Biochemist: A lone tyrosine sits in the mostly helical site on our target, a bacterial EAL domain-containing protein. The target sequence is: MQIKVEVSDELAMRLSSLQEQLPQILELGLREWSADVQSGFSGLADVLEFLANLPTPEEILALKPSEALQQHINNLLEKNRTVGLTPEEERSWQQYEYVEHLVRVAKAKALLKLKEAKE

The starting nanobody is: EVQLVESGGRLVRTGGSLRLSCAASGDTRSIVVMGWFRQAPGKEREVVAEIFIVGGATWHADFVKGRFTISRDNAKNTVYLQMNSLKPEDTAVYYCAAVTLESLWGLEEHWGQGTQVTVSS

Structure prediction before any mutation:
Amino acid sequence: MQIKVEVSDELAMRLSSLQEQLPQILELGLREWSADVQSGFSGLADVLEFLANLPTPEEILALKPSEALQQHINNLLEKNRTVGLTPEEERSWQQYEYVEHLVRVAKAKALLKLKEAKE
Amino acid sequence: EVQLVESGGRLVRTGGSLRLSCAASGDTRSIVVMGWFRQAPGKEREVVAEIFIVGGATWHADFVKGRFTISRDNAKNTVYLQMNSLKPEDTAVYYCAAVTLESLWGLEEHWGQGTQVTVSS
């Protein structure tokens, strides 16, 4: 199936030597665009930066992972049930477990602060 | 998945004491807070006390302060409600509840089946 788009002369020139790679480039771009549109938190650094900005309890309770992070974790879980994780995948899983624990503690503190404010 | 089982509800005289137990099983590492709620006939369910995983901090409703104490046995994943100086108005079904962190970092509520506490005059 073919798709036509109007692009700048500059972009057309940059793509002219990449015609065989265009499907892959578009797929990567679509994944990046989709991540931006359905944004959430993608890893430890994002959560730490968010928390360093001293969010309200309500903002902490709204904290959610990005769709990309959730898909990555689901892939690791499936792989662990079937063929097992590589050492790199095991490190990634351990890092996610730490992020999830941090979120759990943050949401627990947010709930407690909201309870105390109503007293 | 988390499952909660209450026990200890019974008939007791005014001024008496009672201890409720709630055992949690399943994915208990996902628990953020556990607590006790109660519902008297014809009334809405109301929170009695909660205990948070963060340092074991506790919260008690004003109508039970000084009389009820929530506590936790971490080794057994069990939460207790010690009820002293019971009054007829404490008569209710007492429910154990837990809030868990789920797959999208959302919070989900889980409830036990309830245990009846009846305080006679």

How should I read the comparisons?

Structural biologist: Every structure and binding effect here is a computed prediction, with no measurement behind it. Numbering runs sequentially along each chain, not by an antibody scheme. Each variant is built on and compared with the best design so far, the incumbent.

Biochemist: What does F52Y+S103R do?

Structural biologist: The binder's Phe52, in CDR2, rests on target Leu111 and Leu112, while its Ser103, in CDR3, grazes that tyrosine, Tyr96. The pair is predicted to bind better and becomes the incumbent. Tyr52 keeps both leucines, and Arg103 reaches target Leu77 and hydrogen-bonds to Asn74. The longer reach may help, but neither swap can claim the credit alone.

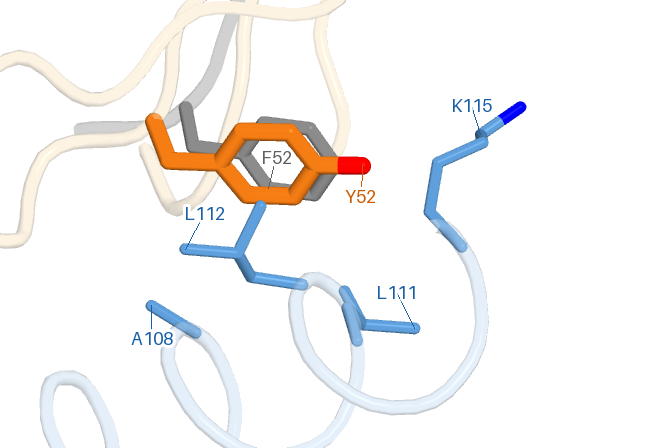
F52Y, with the old side chain gray, the new one orange, and target Ala108, Leu111, Leu112 and Lys115 blue. Each close-up shows one of several predicted models, with close polar atoms joined by dashes; the description keeps to bonds found in a majority of the models.

Biochemist: And L104D+W105F, in CDR3?

Structural biologist: Leu104 touches target Gln70. Trp105 nestles among target Phe41, Leu63, Lys64, Pro65, Leu69, Val99 and Val103, hydrogen-bonding to Tyr96. Predicted affinity is lower. Asp104 makes little contact, and Phe105 loses that hydrogen bond and part of the pocket, plausibly the costlier change.

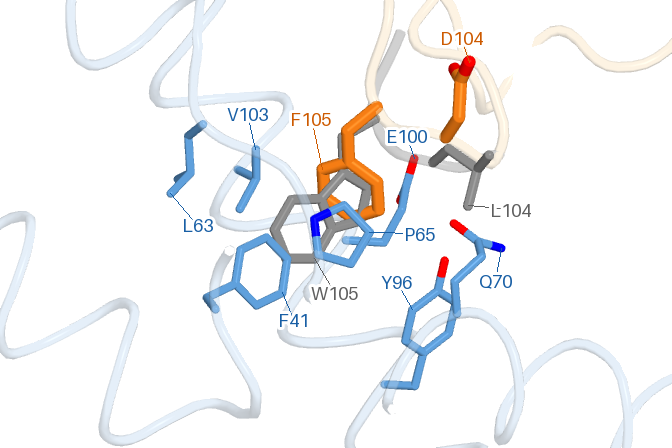
L104D+W105F amid target Phe41, Leu63, Pro65, Gln70 and Tyr96.

Biochemist: What about Y52L?

Structural biologist: Tyr52 lies across target Leu111 and Leu112. This variant is predicted to bind worse. Leucine keeps Leu112 but trades Leu111 for target Ala108 and Lys109, suggesting that a ring spans the two leucines better.

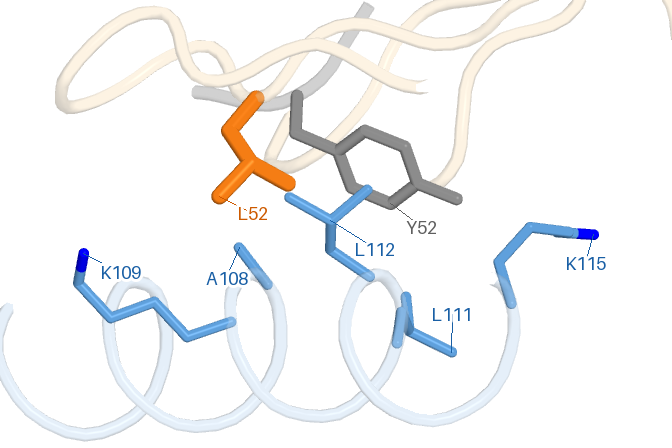
Y52L beside target Ala108, Lys109, Leu111 and Leu112.

Biochemist: How does E50W+R103M fare?

Structural biologist: Glu50, in CDR2, forms a salt bridge with target Lys115, and Arg103 meets target Asn74 and Leu77. Predicted affinity is far lower. Trp50 still touches Lys115 and Met103 still touches Leu77, but the salt bridge and the Asn74 hydrogen bond are gone. Either loss could contribute.

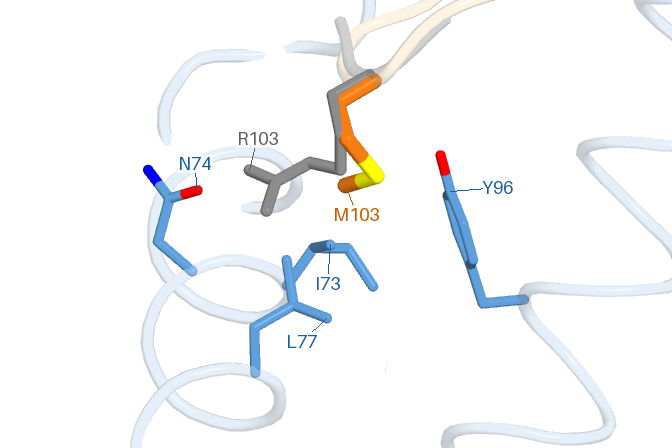
R103M near target Ile73, Asn74, Leu77 and Tyr96.

Biochemist: And I53V+R103W?

Structural biologist: Ile53, in CDR2, skims target Arg104 and Ala108, while Arg103 holds Asn74 and Leu77. Predicted affinity is about the same, so the incumbent stays. Val53 has no steady contact, and Trp103 lies against target Ile73 and Asn74, perhaps replacing a hydrogen bond with packing.

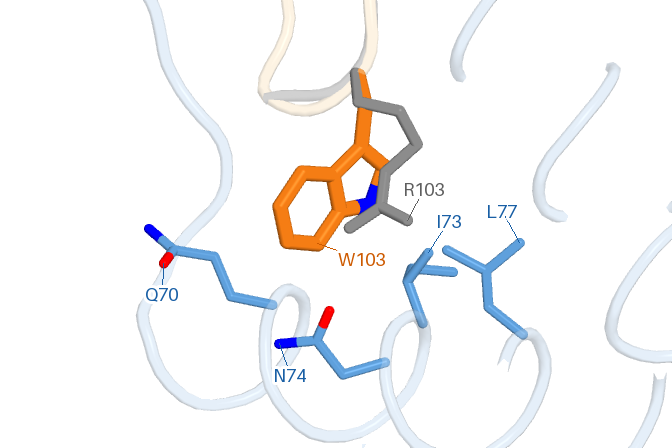
R103W with target Gln70, Ile73, Asn74 and Leu77.

Biochemist: What happens with L104S?

Structural biologist: Leu104 leans on target Gln70. The serine variant is predicted to bind better and is carried forward. Ser104 only brushes target Lys64, Pro65 and Gln70, but neighbouring Arg103 gains contact with target Trp93 and a salt bridge to Glu100. A polar residue may suit this edge and let the loop settle differently.

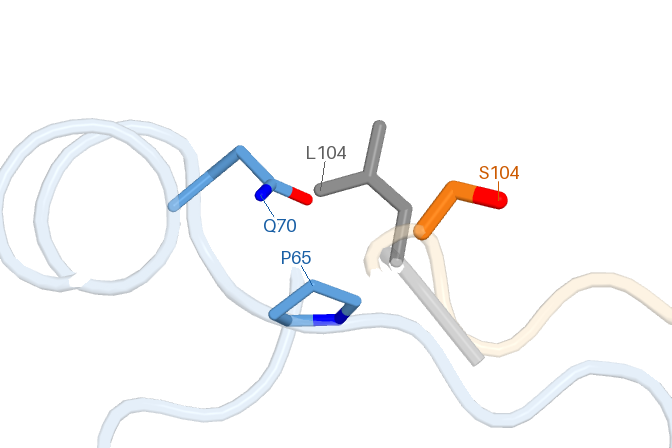
L104S beside target Pro65 and Gln70.

Biochemist: What about V32Y, in CDR1?

Structural biologist: Val32 sits against target Arg104 and Ala108. With tyrosine, the nanobody is predicted to bind far worse. No reliable bound arrangement emerges, so I can only infer that the ring is too bulky beside the helix.

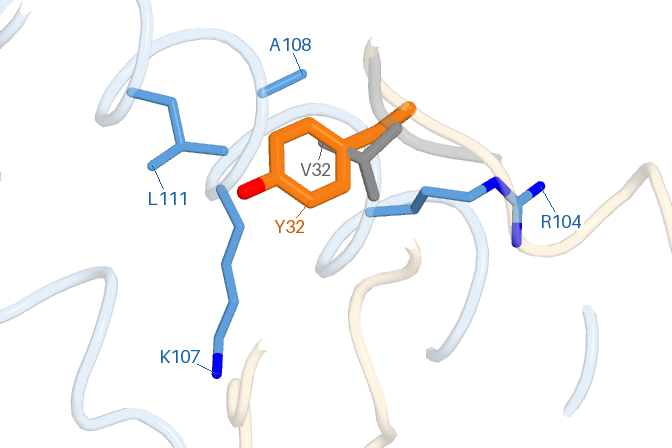
V32Y laid onto the earlier design's pose, with target Arg104, Lys107, Ala108 and Leu111.

Biochemist: And V32Q?

Structural biologist: It replaces the same valine on target Arg104 and Ala108, and predicted affinity is far lower. Gln32 hydrogen-bonds to the Arg104 backbone, but binder Ile53 loses the packing it has in this incumbent on target Arg104, Val105 and Ala108. The longer side chain probably disturbs a close fit.

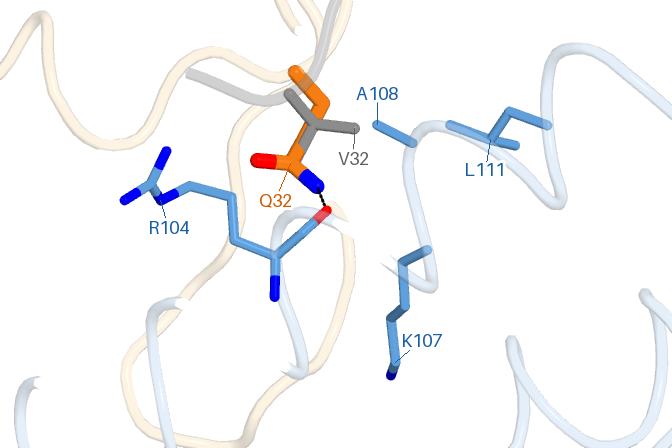
V32Q facing target Arg104, Lys107, Ala108 and Leu111.

Biochemist: What does W105F do alone?

Structural biologist: Trp105 fills the largely hydrophobic pocket and hydrogen-bonds to target Tyr96. The variant is predicted to bind far worse. Phe105 retains a backbone hydrogen bond to target Lys107, but loses the one to Tyr96 and its packing on Val47, Leu63, Lys64, Leu69 and Val99. Both the indole's size and its NH appear useful.

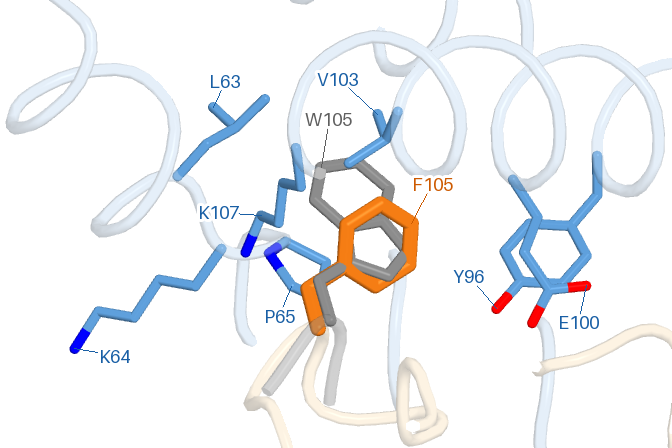
W105F among target Leu63, Pro65, Tyr96, Val103 and Lys107.

Biochemist: How about W59N, in CDR2?

Structural biologist: Trp59 covers target Lys115 and Glu119, hydrogen-bonding to the latter. Predicted affinity is lower. Asn59 reaches only Lys115, probably being too small to span both.

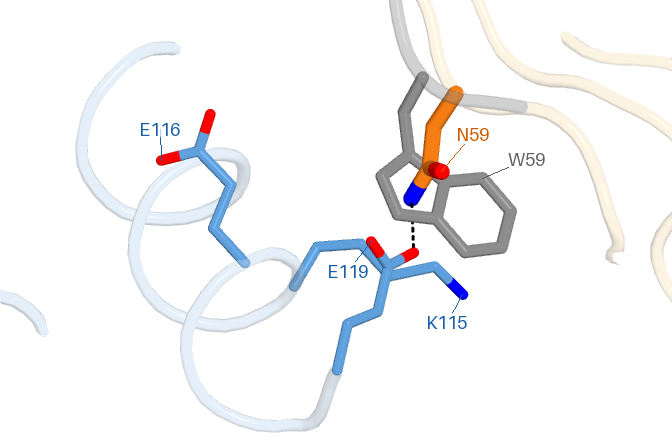
W59N near target Lys115, Glu116 and Glu119.

Biochemist: And I31Q, in CDR1?

Structural biologist: Ile31 hardly meets target Arg104. Predicted binding is essentially unchanged, and the swap is not kept. Gln31 makes a backbone hydrogen bond to Arg104, but the side chain seems to matter little.

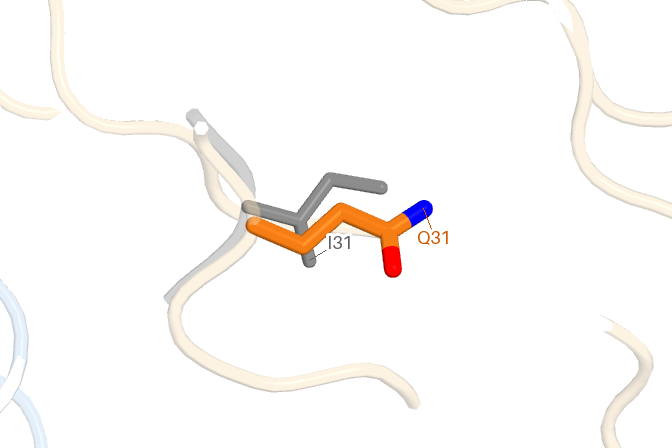
I31Q, with no target residue close enough to draw.

Biochemist: What does W59D give?

Structural biologist: It removes the ring lying on target Lys115 and Glu119, and predicted affinity is far lower. Asp59 forms a salt bridge with Lys115 but puts negative charge near Glu119, while binder Ile53 loses its helix contacts. Repulsion and lost packing likely outweigh the new bridge.

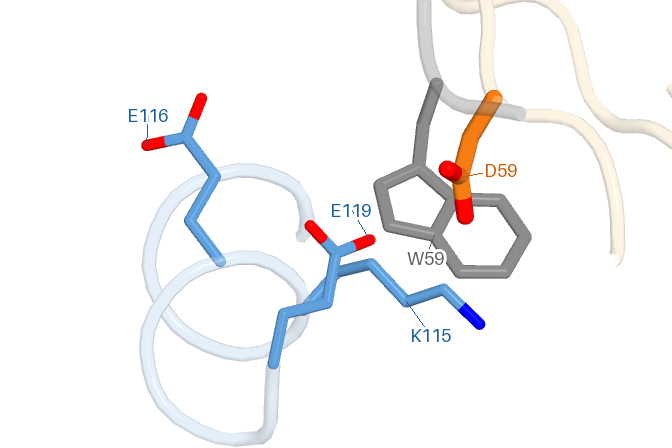
W59D beside target Lys115, Glu116 and Glu119.

Biochemist: And S104D?

Structural biologist: Ser104 grazes target Lys64, Pro65 and Gln70. The two designs are predicted to bind about equally, so serine stays. Aspartate is just as peripheral, which supports W105F as the costly half of the earlier pair.

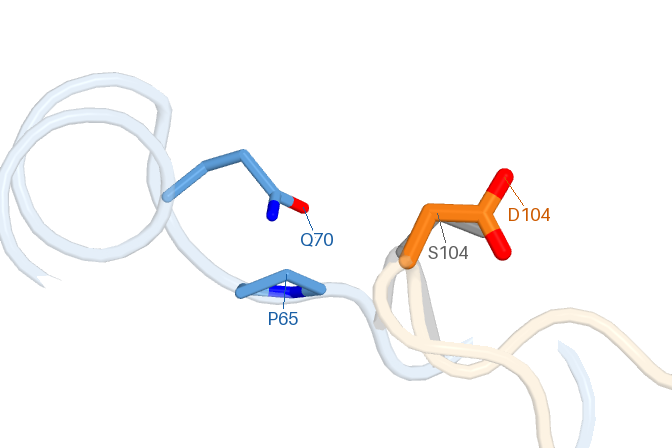
S104D near target Pro65 and Gln70.

Biochemist: What about V32E?

Structural biologist: Val32 tucks against target Arg104 and Ala108. The glutamate variant is predicted to bind far worse. Glu32 touches both and hydrogen-bonds to the Ala108 backbone, yet binder Ile53 again loses its packing. All three replacements are larger than valine, pointing to limited room.

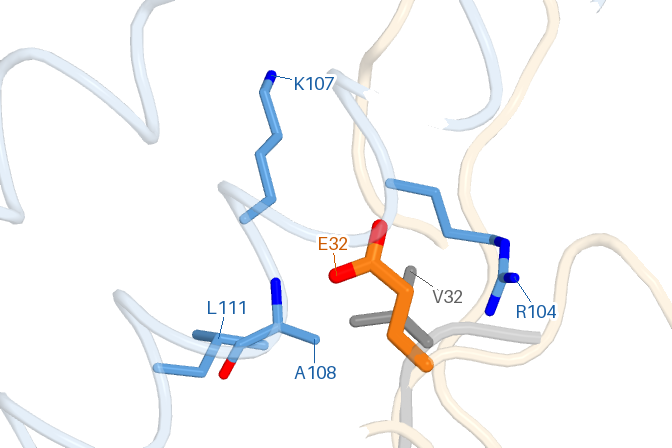
V32E with target Arg104, Lys107, Ala108 and Leu111.

Biochemist: How does W105L fare?

Structural biologist: Trp105 occupies the pocket beside target Tyr96, Leu63 and Val99. Predicted affinity is far lower, and the complex cannot be modelled with confidence. Leucine presumably fills too little space, and its side chain cannot donate a hydrogen bond.

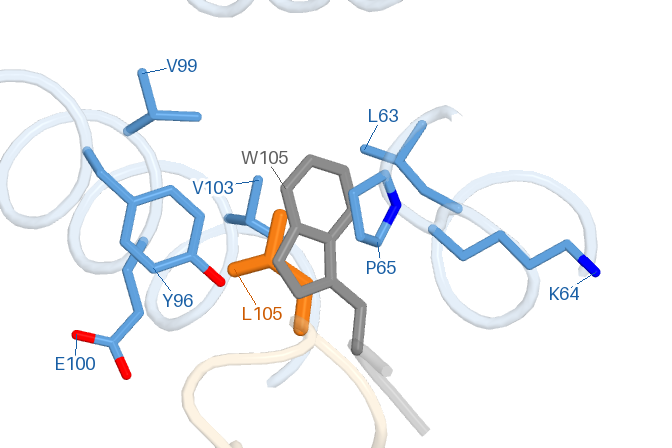
W105L with target Leu63, Pro65, Tyr96, Val99 and Val103.

Biochemist: And L107M, in CDR3?

Structural biologist: Binder Leu107 contacts target Lys107 and Leu111. Predicted affinity holds level, leaving the incumbent in place. Methionine keeps both and adds target Leu61, so either hydrophobic side chain seems adequate.

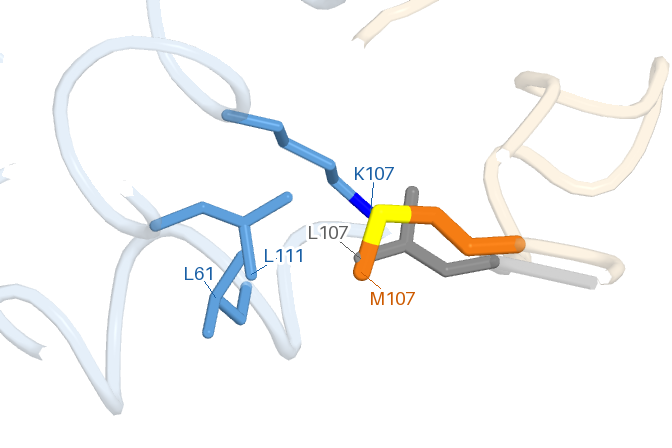
L107M against target Leu61, Lys107 and Leu111.

Biochemist: What does E102T do in that loop?

Structural biologist: Glu102 has no lasting contact with the target. Predicted affinity is higher, making this the incumbent. Thr102 just brushes target Glu100, and binder Arg103 gains a backbone hydrogen bond to target Gln70. Removing a negative charge near Glu100 may help, though threonine's own contacts explain little.

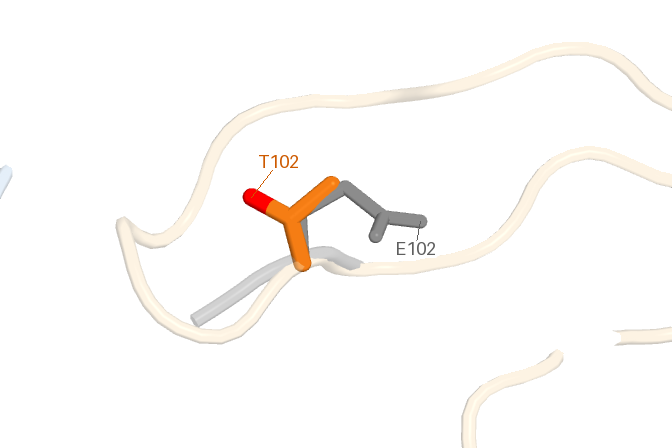
E102T, with no target residue near enough to show.

Biochemist: How about W59M?

Structural biologist: Trp59 spans target Lys115 and Glu119. With methionine, the design is predicted to bind worse. Met59 touches both, plus target Leu112, but lacks the Glu119 hydrogen bond. Flexible packing apparently cannot replace a broad ring bearing a donor.

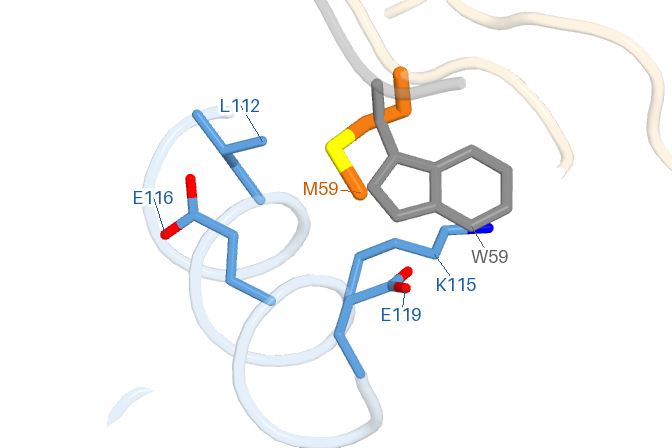
W59M among target Leu112, Lys115, Glu116 and Glu119.

Biochemist: And S104Q?

Structural biologist: Ser104 lightly touches target Lys64, Pro65 and Gln70. Predicted affinity scarcely moves, and serine remains. Glutamine makes the same faint contacts, consistent with an edge that accepts various polar residues.

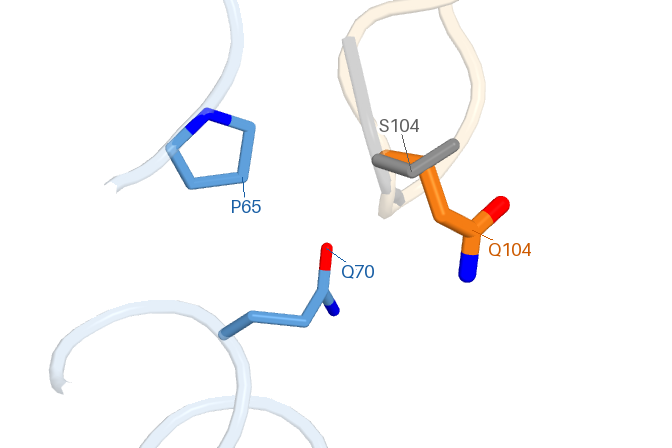
S104Q next to target Pro65 and Gln70.

Biochemist: Which design comes out best overall?

Structural biologist: The one carrying F52Y+E102T+S103R+L104S. It is predicted to bind far better than the start, with a confidently modelled interface. Its sequence is: EVQLVESGGRLVRTGGSLRLSCAASGDTRSIVVMGWFRQAPGKEREVVAEIYIVGGATWHADFVKGRFTISRDNAKNTVYLQMNSLKPEDTAVYYCAAVTLTRSWGLEEHWGQGTQVTVSS

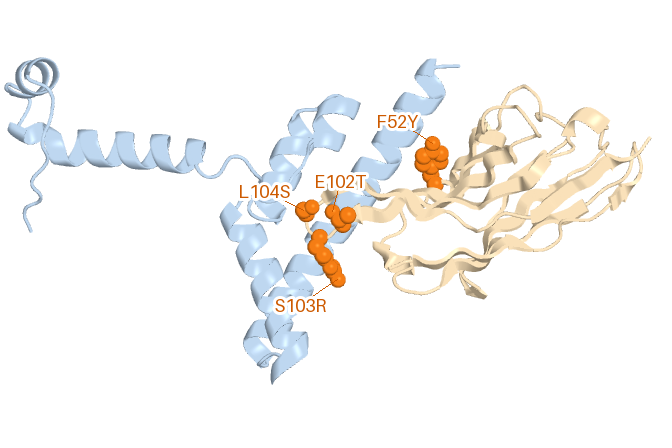
The final complex, with the target pale blue, the binder pale orange and side chains differing from the start as orange spheres.

Biochemist: So what does this target want from a binder?

Structural biologist: The predictions favor Trp105 in the pocket by target Tyr96, compact Val32 against target Arg104 and Ala108, and Trp59 across target Lys115 and Glu119. They also favor a ring at binder position 52, a polar residue at 104, and threonine over glutamate at 102. The binder's Glu50 and Arg103 pair with target Lys115 and Glu100, though no single swap isolates their worth. They argue against enlarging Val32, shrinking either tryptophan, or placing an acid beside target Glu119, even when the swap brings a new hydrogen bond or salt bridge.